The target is an LRRNT domain-containing protein from Euteleosteomorpha, or possibly one domain of it: MTSILLMLLLSVIRTQCVSPVPSCPASCVVCSEDALICHRLTNIIDAPGTTQAMLLTEGSISTVQPSSLSDLSNITVIGLSHNHISELGEKPFRNLPFLNTLLLDHNLLTSQALQGGALTNLTRLEVLALGQNLISMIQGVWFEGNKALRSLKLEGNLLTSLDSGSFPLNDLRDLESLDLSDNLIYHLHRNTFGRLWSLQTLDLSRNRLSSAPAEAFSYLSWLTNLNLDLNSWNCSCQLLELAAFLSNFIQQPDKTLYNGRRMVCVSADNPAVTTVWS

Our starting design is a 71-residue minibinder: MSKKRRTMYSAKNFFYLRVIEGDKTFEYVALVKGDEADLYEINLDANSARRIRRFRRFRRRRFRRFFRRFR

The site runs across the target's strands, where hydrophobic Val29, Ile37, Leu55, Val77 and Leu103 lie alongside polar His39, Glu58, His82 and Asp105. Every structure and binding outcome here is computed, not measured. Mutations are always in the binder, and each step is compared with the current lead, the best design so far.

What happens to binding with I42L, where the strand 4 isoleucine rests against target Val29? It probably stays level, so we keep the starting design. The leucine only grazes target Val29, Ile37 and His39, and the binder shifts, gaining some contacts and losing others, perhaps in balance.

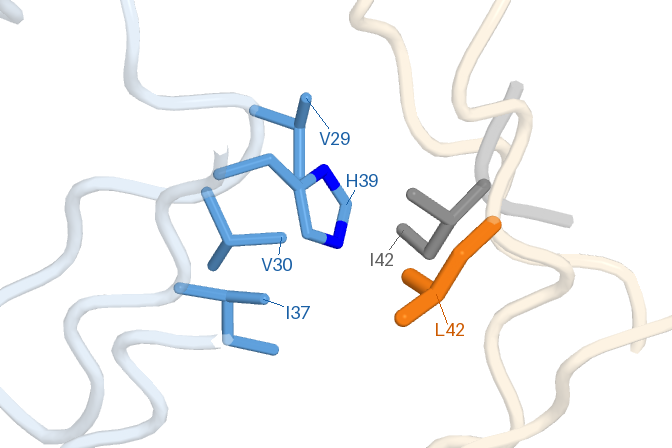
I42L is shown with the old side chain in gray, the new one in orange, and target Val29, Val30, Ile37 and His39 in blue. Here and below, any dashes link polar atoms that lie close in one sampled model; a bond that most other predictions lack is treated as absent in the text.

So if I introduce F26Y, at a strand 3 position with no steady target contact, does binding go down? No, it is predicted to go up, and this becomes the current lead. The tyrosine makes no lasting contact either, but the pose shifts, and binder Tyr9 gains a hydrogen bond to target Asp105 and packing against Ala129. The benefit is presumably indirect.

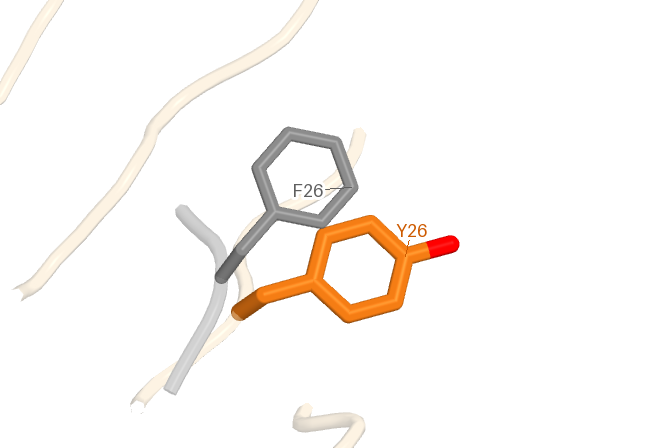
F26Y is shown with no target residue close enough to draw.

How would you characterise F14I, V29A and L44G together? Binder Phe14, on strand 2, covers target Leu55, Val77, Thr101 and Leu103; binder Val29, on strand 3, meets target Ile37 and Leu55; and binder Leu44, in a loop, lies against target His39 and Glu58. Very unfavourable: predicted binding suffers greatly, and the binder cannot be placed reliably. Shrinking these hydrophobic side chains probably hollows out the interface, though we cannot single one out.

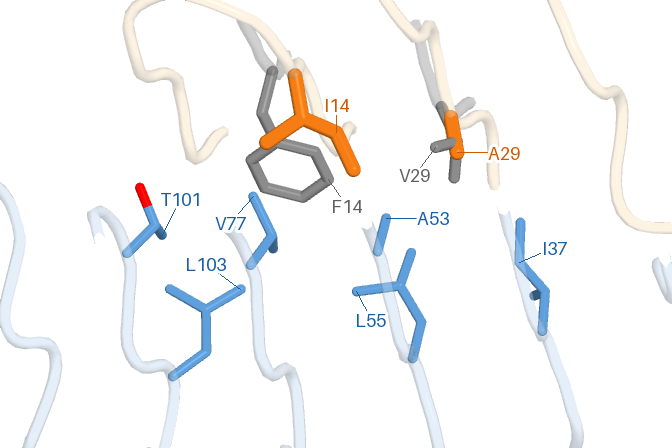
F14I and V29A appear with target Ile37, Leu55, Val77, Thr101 and Leu103.

Is the binder worse after L44N alone, replacing that leucine against target His39 and Glu58? Yes, it is predicted to bind far worse. The asparagine keeps both neighbours and hydrogen-bonds to His39, with a backbone hydrogen bond to target Arg40 too. Those bonds may not repay the cost of stripping water from an amide.

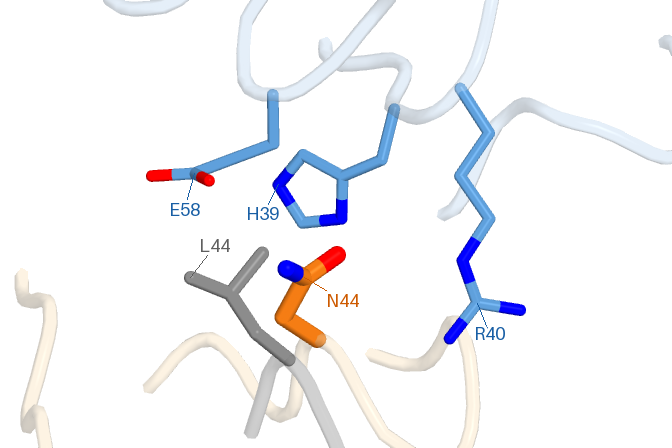
L44N appears with target His39, Arg40 and Glu58.

What happens with S10E, D23G and N43D? Binder Ser10, on strand 1, brushes target Val127, while the binder's loop Asp23 and strand 4 Asn43 have no regular partner on the target. Binding probably improves, and all three are carried forward. Glu10 still only brushes Val127 and the others remain unengaged, so the contacts do not explain the gain.

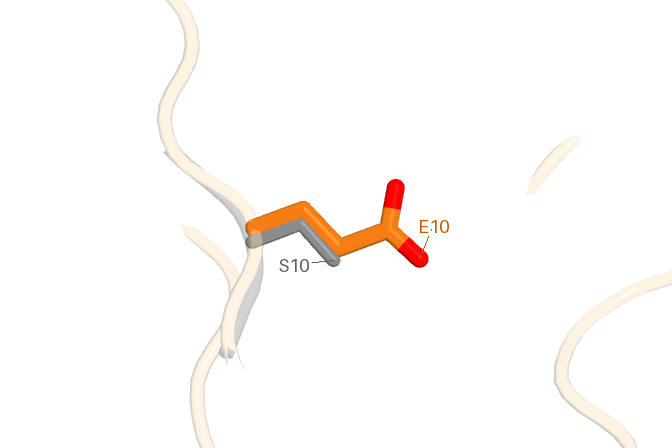
S10E is shown without target residues, none being near enough to draw.

If I introduce E27P, L31K and K33R along strand 3, does binding go down? Binder Glu27 hydrogen-bonds to target His39 and Thr57, Leu31 touches target Ala53, and Lys33 forms a salt bridge with target Asp34. Yes, predicted binding drops sharply, and no dependable pose emerges. Proline may disrupt the strand, or lysine may put charge on a nonpolar patch.

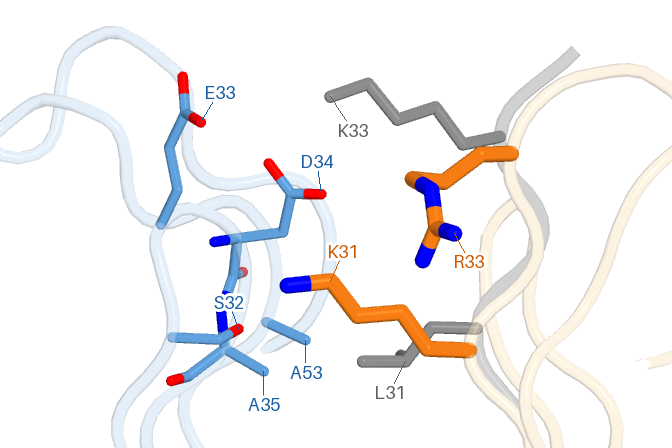
L31K and K33R are laid onto the earlier design's pose, beside target Asp34, Ala35 and Ala53.

How would you characterise A11G, where the strand 1 alanine lightly touches target Asn100, Thr101 and Val127? Unfavourable: modelled binding suffers. Glycine no longer reaches Val127, and binder Phe14 loses its packing against Thr101. A more flexible strand is a plausible cause.

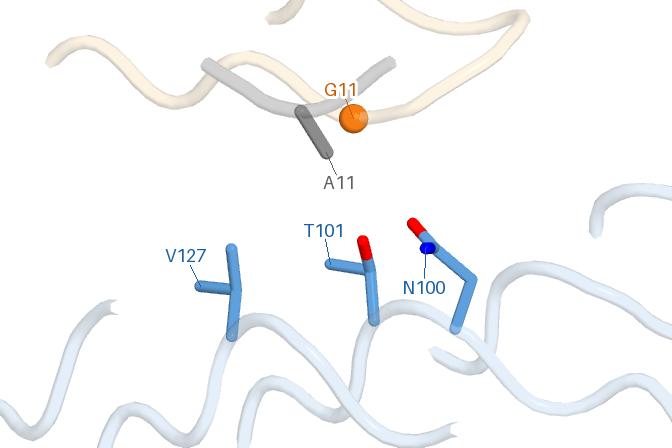
A11G appears with target Asn100, Thr101 and Val127.

Is the binder worse after T7I, Y9R and A49G? On strand 1, Thr7 grazes target His106, while Tyr9 lies against target Leu103, Asp105, Ala129 and Lys153, hydrogen-bonding to Asp105. On strand 5, Ala49 meets target Val29. Yes, it is expected to bind far worse. Arg9 retains only Leu103, Ile7 has no stable contact, and Gly49 scarcely reaches its partner. Losing the tyrosine is a likely contributor, but the effects are entangled.

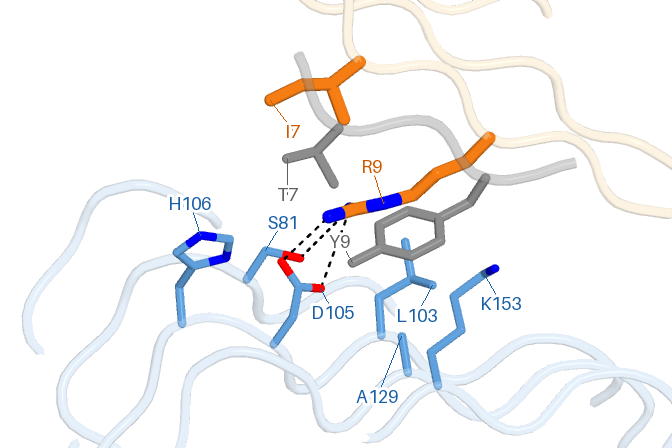
Y9R and T7I appear with target Leu103, Asp105, His106, Ala129 and Lys153.

What happens with K4R, Y9D and N47M? The binder's loop Lys4 sits near the like charge of target Arg206, Tyr9 occupies the patch around target Asp105, and strand 5 Asn47 skims target Ala26, Ser27, Val29 and His39. Binding probably deteriorates severely, and the binder's placement becomes uncertain. Repulsion between the new aspartate and target Asp105 could be part of the reason.

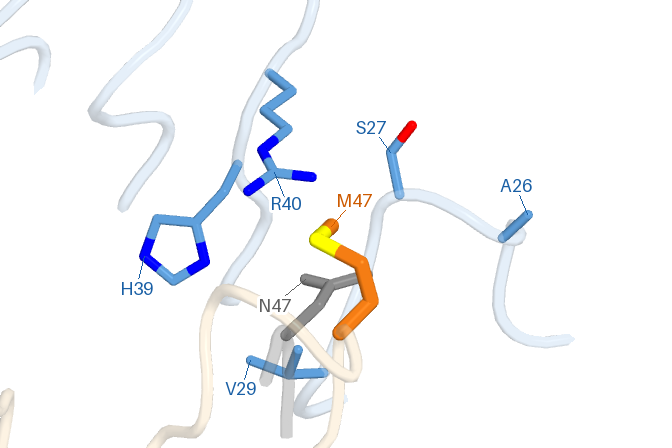
N47M appears with target Ala26, Ser27, Val29, His39 and Arg40.

If I introduce R18F, Y40Q and A49G, does binding go down? Binder Arg18, on strand 2, forms a salt bridge with target Glu58 and both packs against and hydrogen-bonds to target His82. Tyr40, on strand 4, rests on target Val30, and Ala49 on target Val29. Yes, computed binding drops. Phe18 still touches His82 and Gln40 keeps Val30, while Gly49 merely brushes target Ala26. The arginine's lost polar bonds may matter, as may the missing alanine methyl.

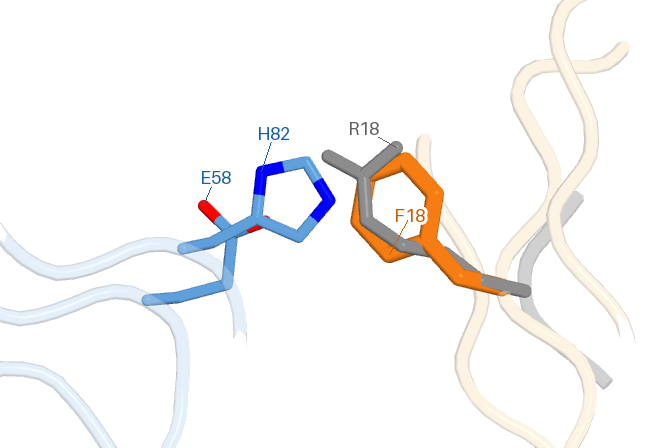
R18F appears with target Glu58 and His82.

How would you characterise I42L in the current lead, where the isoleucine contacts both Val29 and Ile37 of the target? Very unfavourable: predicted binding suffers greatly. Leucine keeps both partners, although binder Glu27 loses its hydrogen bond to target Thr57, which hardly explains so large a fall. Since this mutation is about neutral in the starting design, side-chain shape may matter more in the shifted pose.

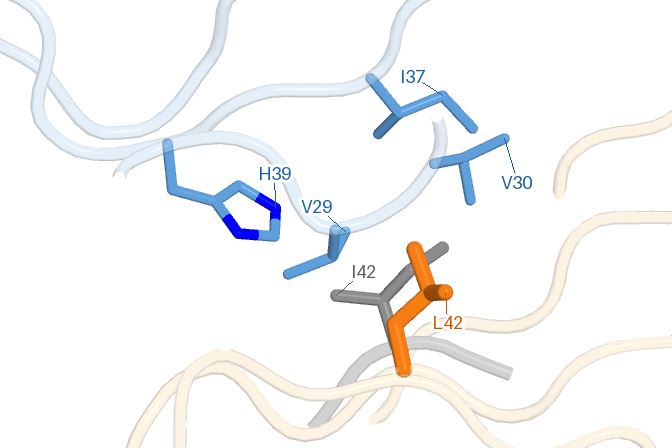
I42L appears with target Val29, Val30, Ile37 and His39.

Is the binder worse after E27L, replacing the glutamate that hydrogen-bonds to target His39 and Thr57? No, it is predicted to bind better, and it becomes the current lead. Leucine touches those residues only lightly, while binder Tyr16 gains packing against target Leu103. Perhaps partly burying the glutamate's charge costs more than its hydrogen bonds return.

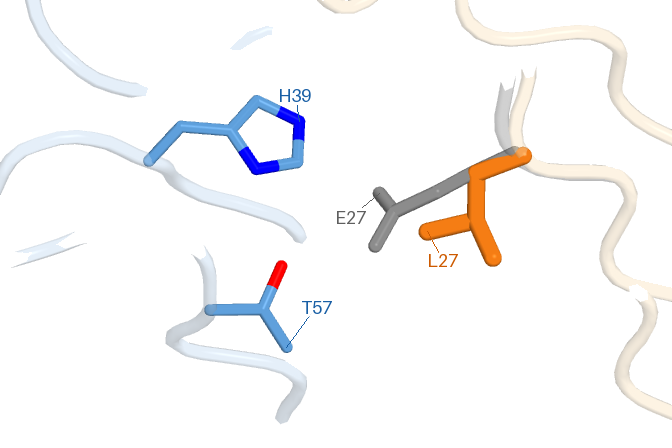
E27L appears with target His39 and Thr57.

What happens with R18L, N47D and A49D? Binder Arg18 holds target Glu58 and His82, Asn47 skims target Ala26, Ser27, Val29, His39 and Arg40, and Ala49 sits on target Val29. Binding probably deteriorates severely. The binder adopts a different pose, with Leu18 on target Glu126 and Val127, Asp47 grazing target His82, and Asp49 grazing target Glu58. Removing a salt bridge while adding charge beside a valine may make the earlier arrangement untenable.

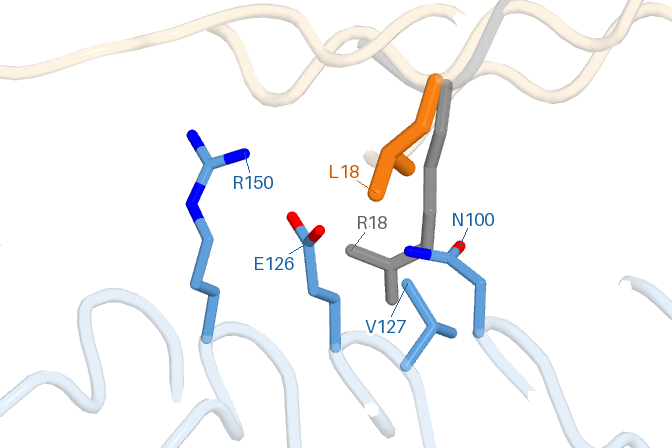
R18L is shown with the old binder laid onto the new pose, near target Asn100, Glu126, Val127 and Arg150.

If I introduce Y9G, R18H and N47Q, does binding go down? These replace the tyrosine at target Asp105, the arginine at target Glu58 and the asparagine near target Ala26. Yes, predicted binding drops steeply, leaving no trustworthy pose. Glycine has no side chain and histidine is shorter than arginine and mostly neutral, so both anchors may fail together.

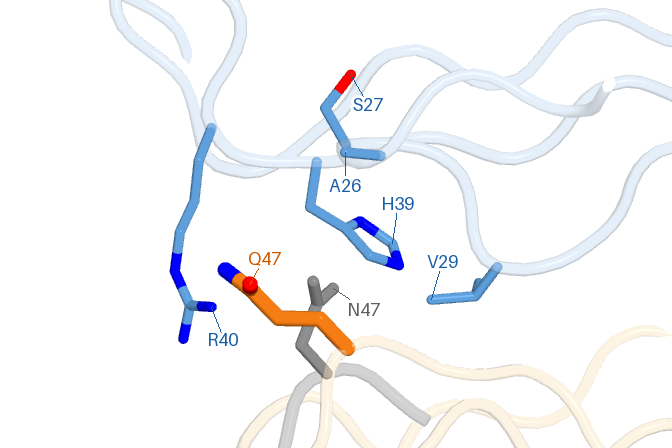
N47Q is laid onto the earlier design's pose, beside target Ala26, Ser27, Val29, His39 and Arg40.

How would you characterise F14W, enlarging the ring that covers target Leu55, Val77, Thr101 and Leu103? Very unfavourable: modelled binding suffers greatly, and the binder finds no convincing position. Tryptophan is probably too bulky for the space that phenylalanine fills.

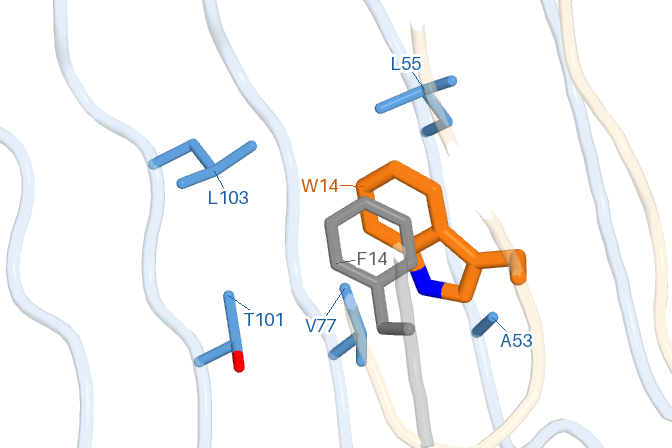
F14W appears with target Ala53, Leu55, Val77, Thr101 and Leu103.

Is the binder worse after Y9M, replacing the tyrosine against target Leu103, Asp105, Ala129 and Lys153? Yes, it is predicted to bind far worse. Methionine reaches the same residues but lacks the hydrogen bond to Asp105. This suggests that the hydroxyl, the rigid ring or both are important, consistent with the other variants at this position.

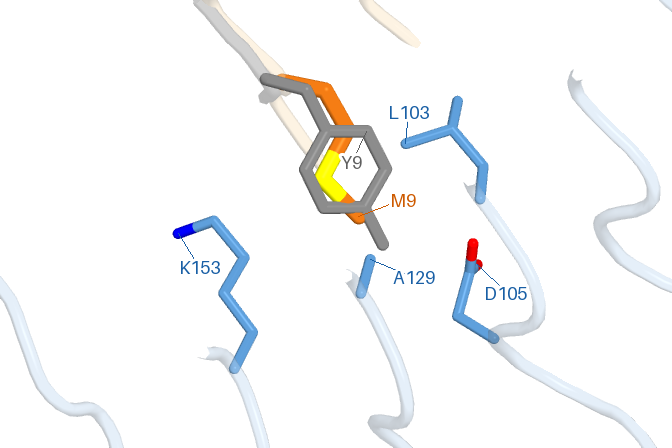
Y9M appears with target Leu103, Asp105, Ala129 and Lys153.

The best design overall carries S10E, D23G, F26Y, E27L and N43D, and is predicted to bind far better than the start, with a confidently modelled interface: MSKKRRTMYEAKNFFYLRVIEGGKTYLYVALVKGDEADLYEIDLDANSARRIRRFRRFRRRRFRRFFRRFR

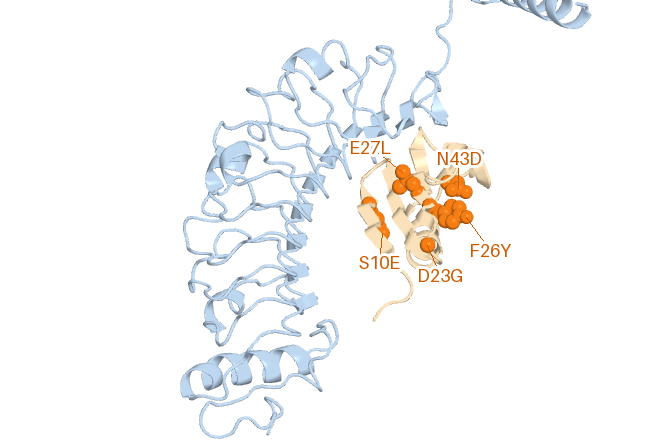
The final complex shows the target in pale blue and the binder in pale orange, with side chains that differ from the start as orange spheres.

So what does this target want from a binder? The predictions favour tyrosine at position 9, hydrogen-bonded to target Asp105, and phenylalanine at 14, on the hydrophobic patch around target Leu55. They also favour isoleucine at 42, against target Val29 and Ile37, and leucine at 44, beside target His39. At 27, they prefer leucine to glutamate.

With less certainty, because these positions change only alongside others, they favour binder Arg18 paired with target Glu58, binder Val29 on target Ile37 and Leu55, Lys33 near target Asp34, and Ala49 on target Val29. They argue against tryptophan at 14, asparagine at 44, glycine at 11 and, tentatively, proline or glycine elsewhere in the contacting strands. Above all, they favour well-fitted hydrophobic side chains with selected polar anchors, since an added hydrogen bond does not by itself improve predicted binding.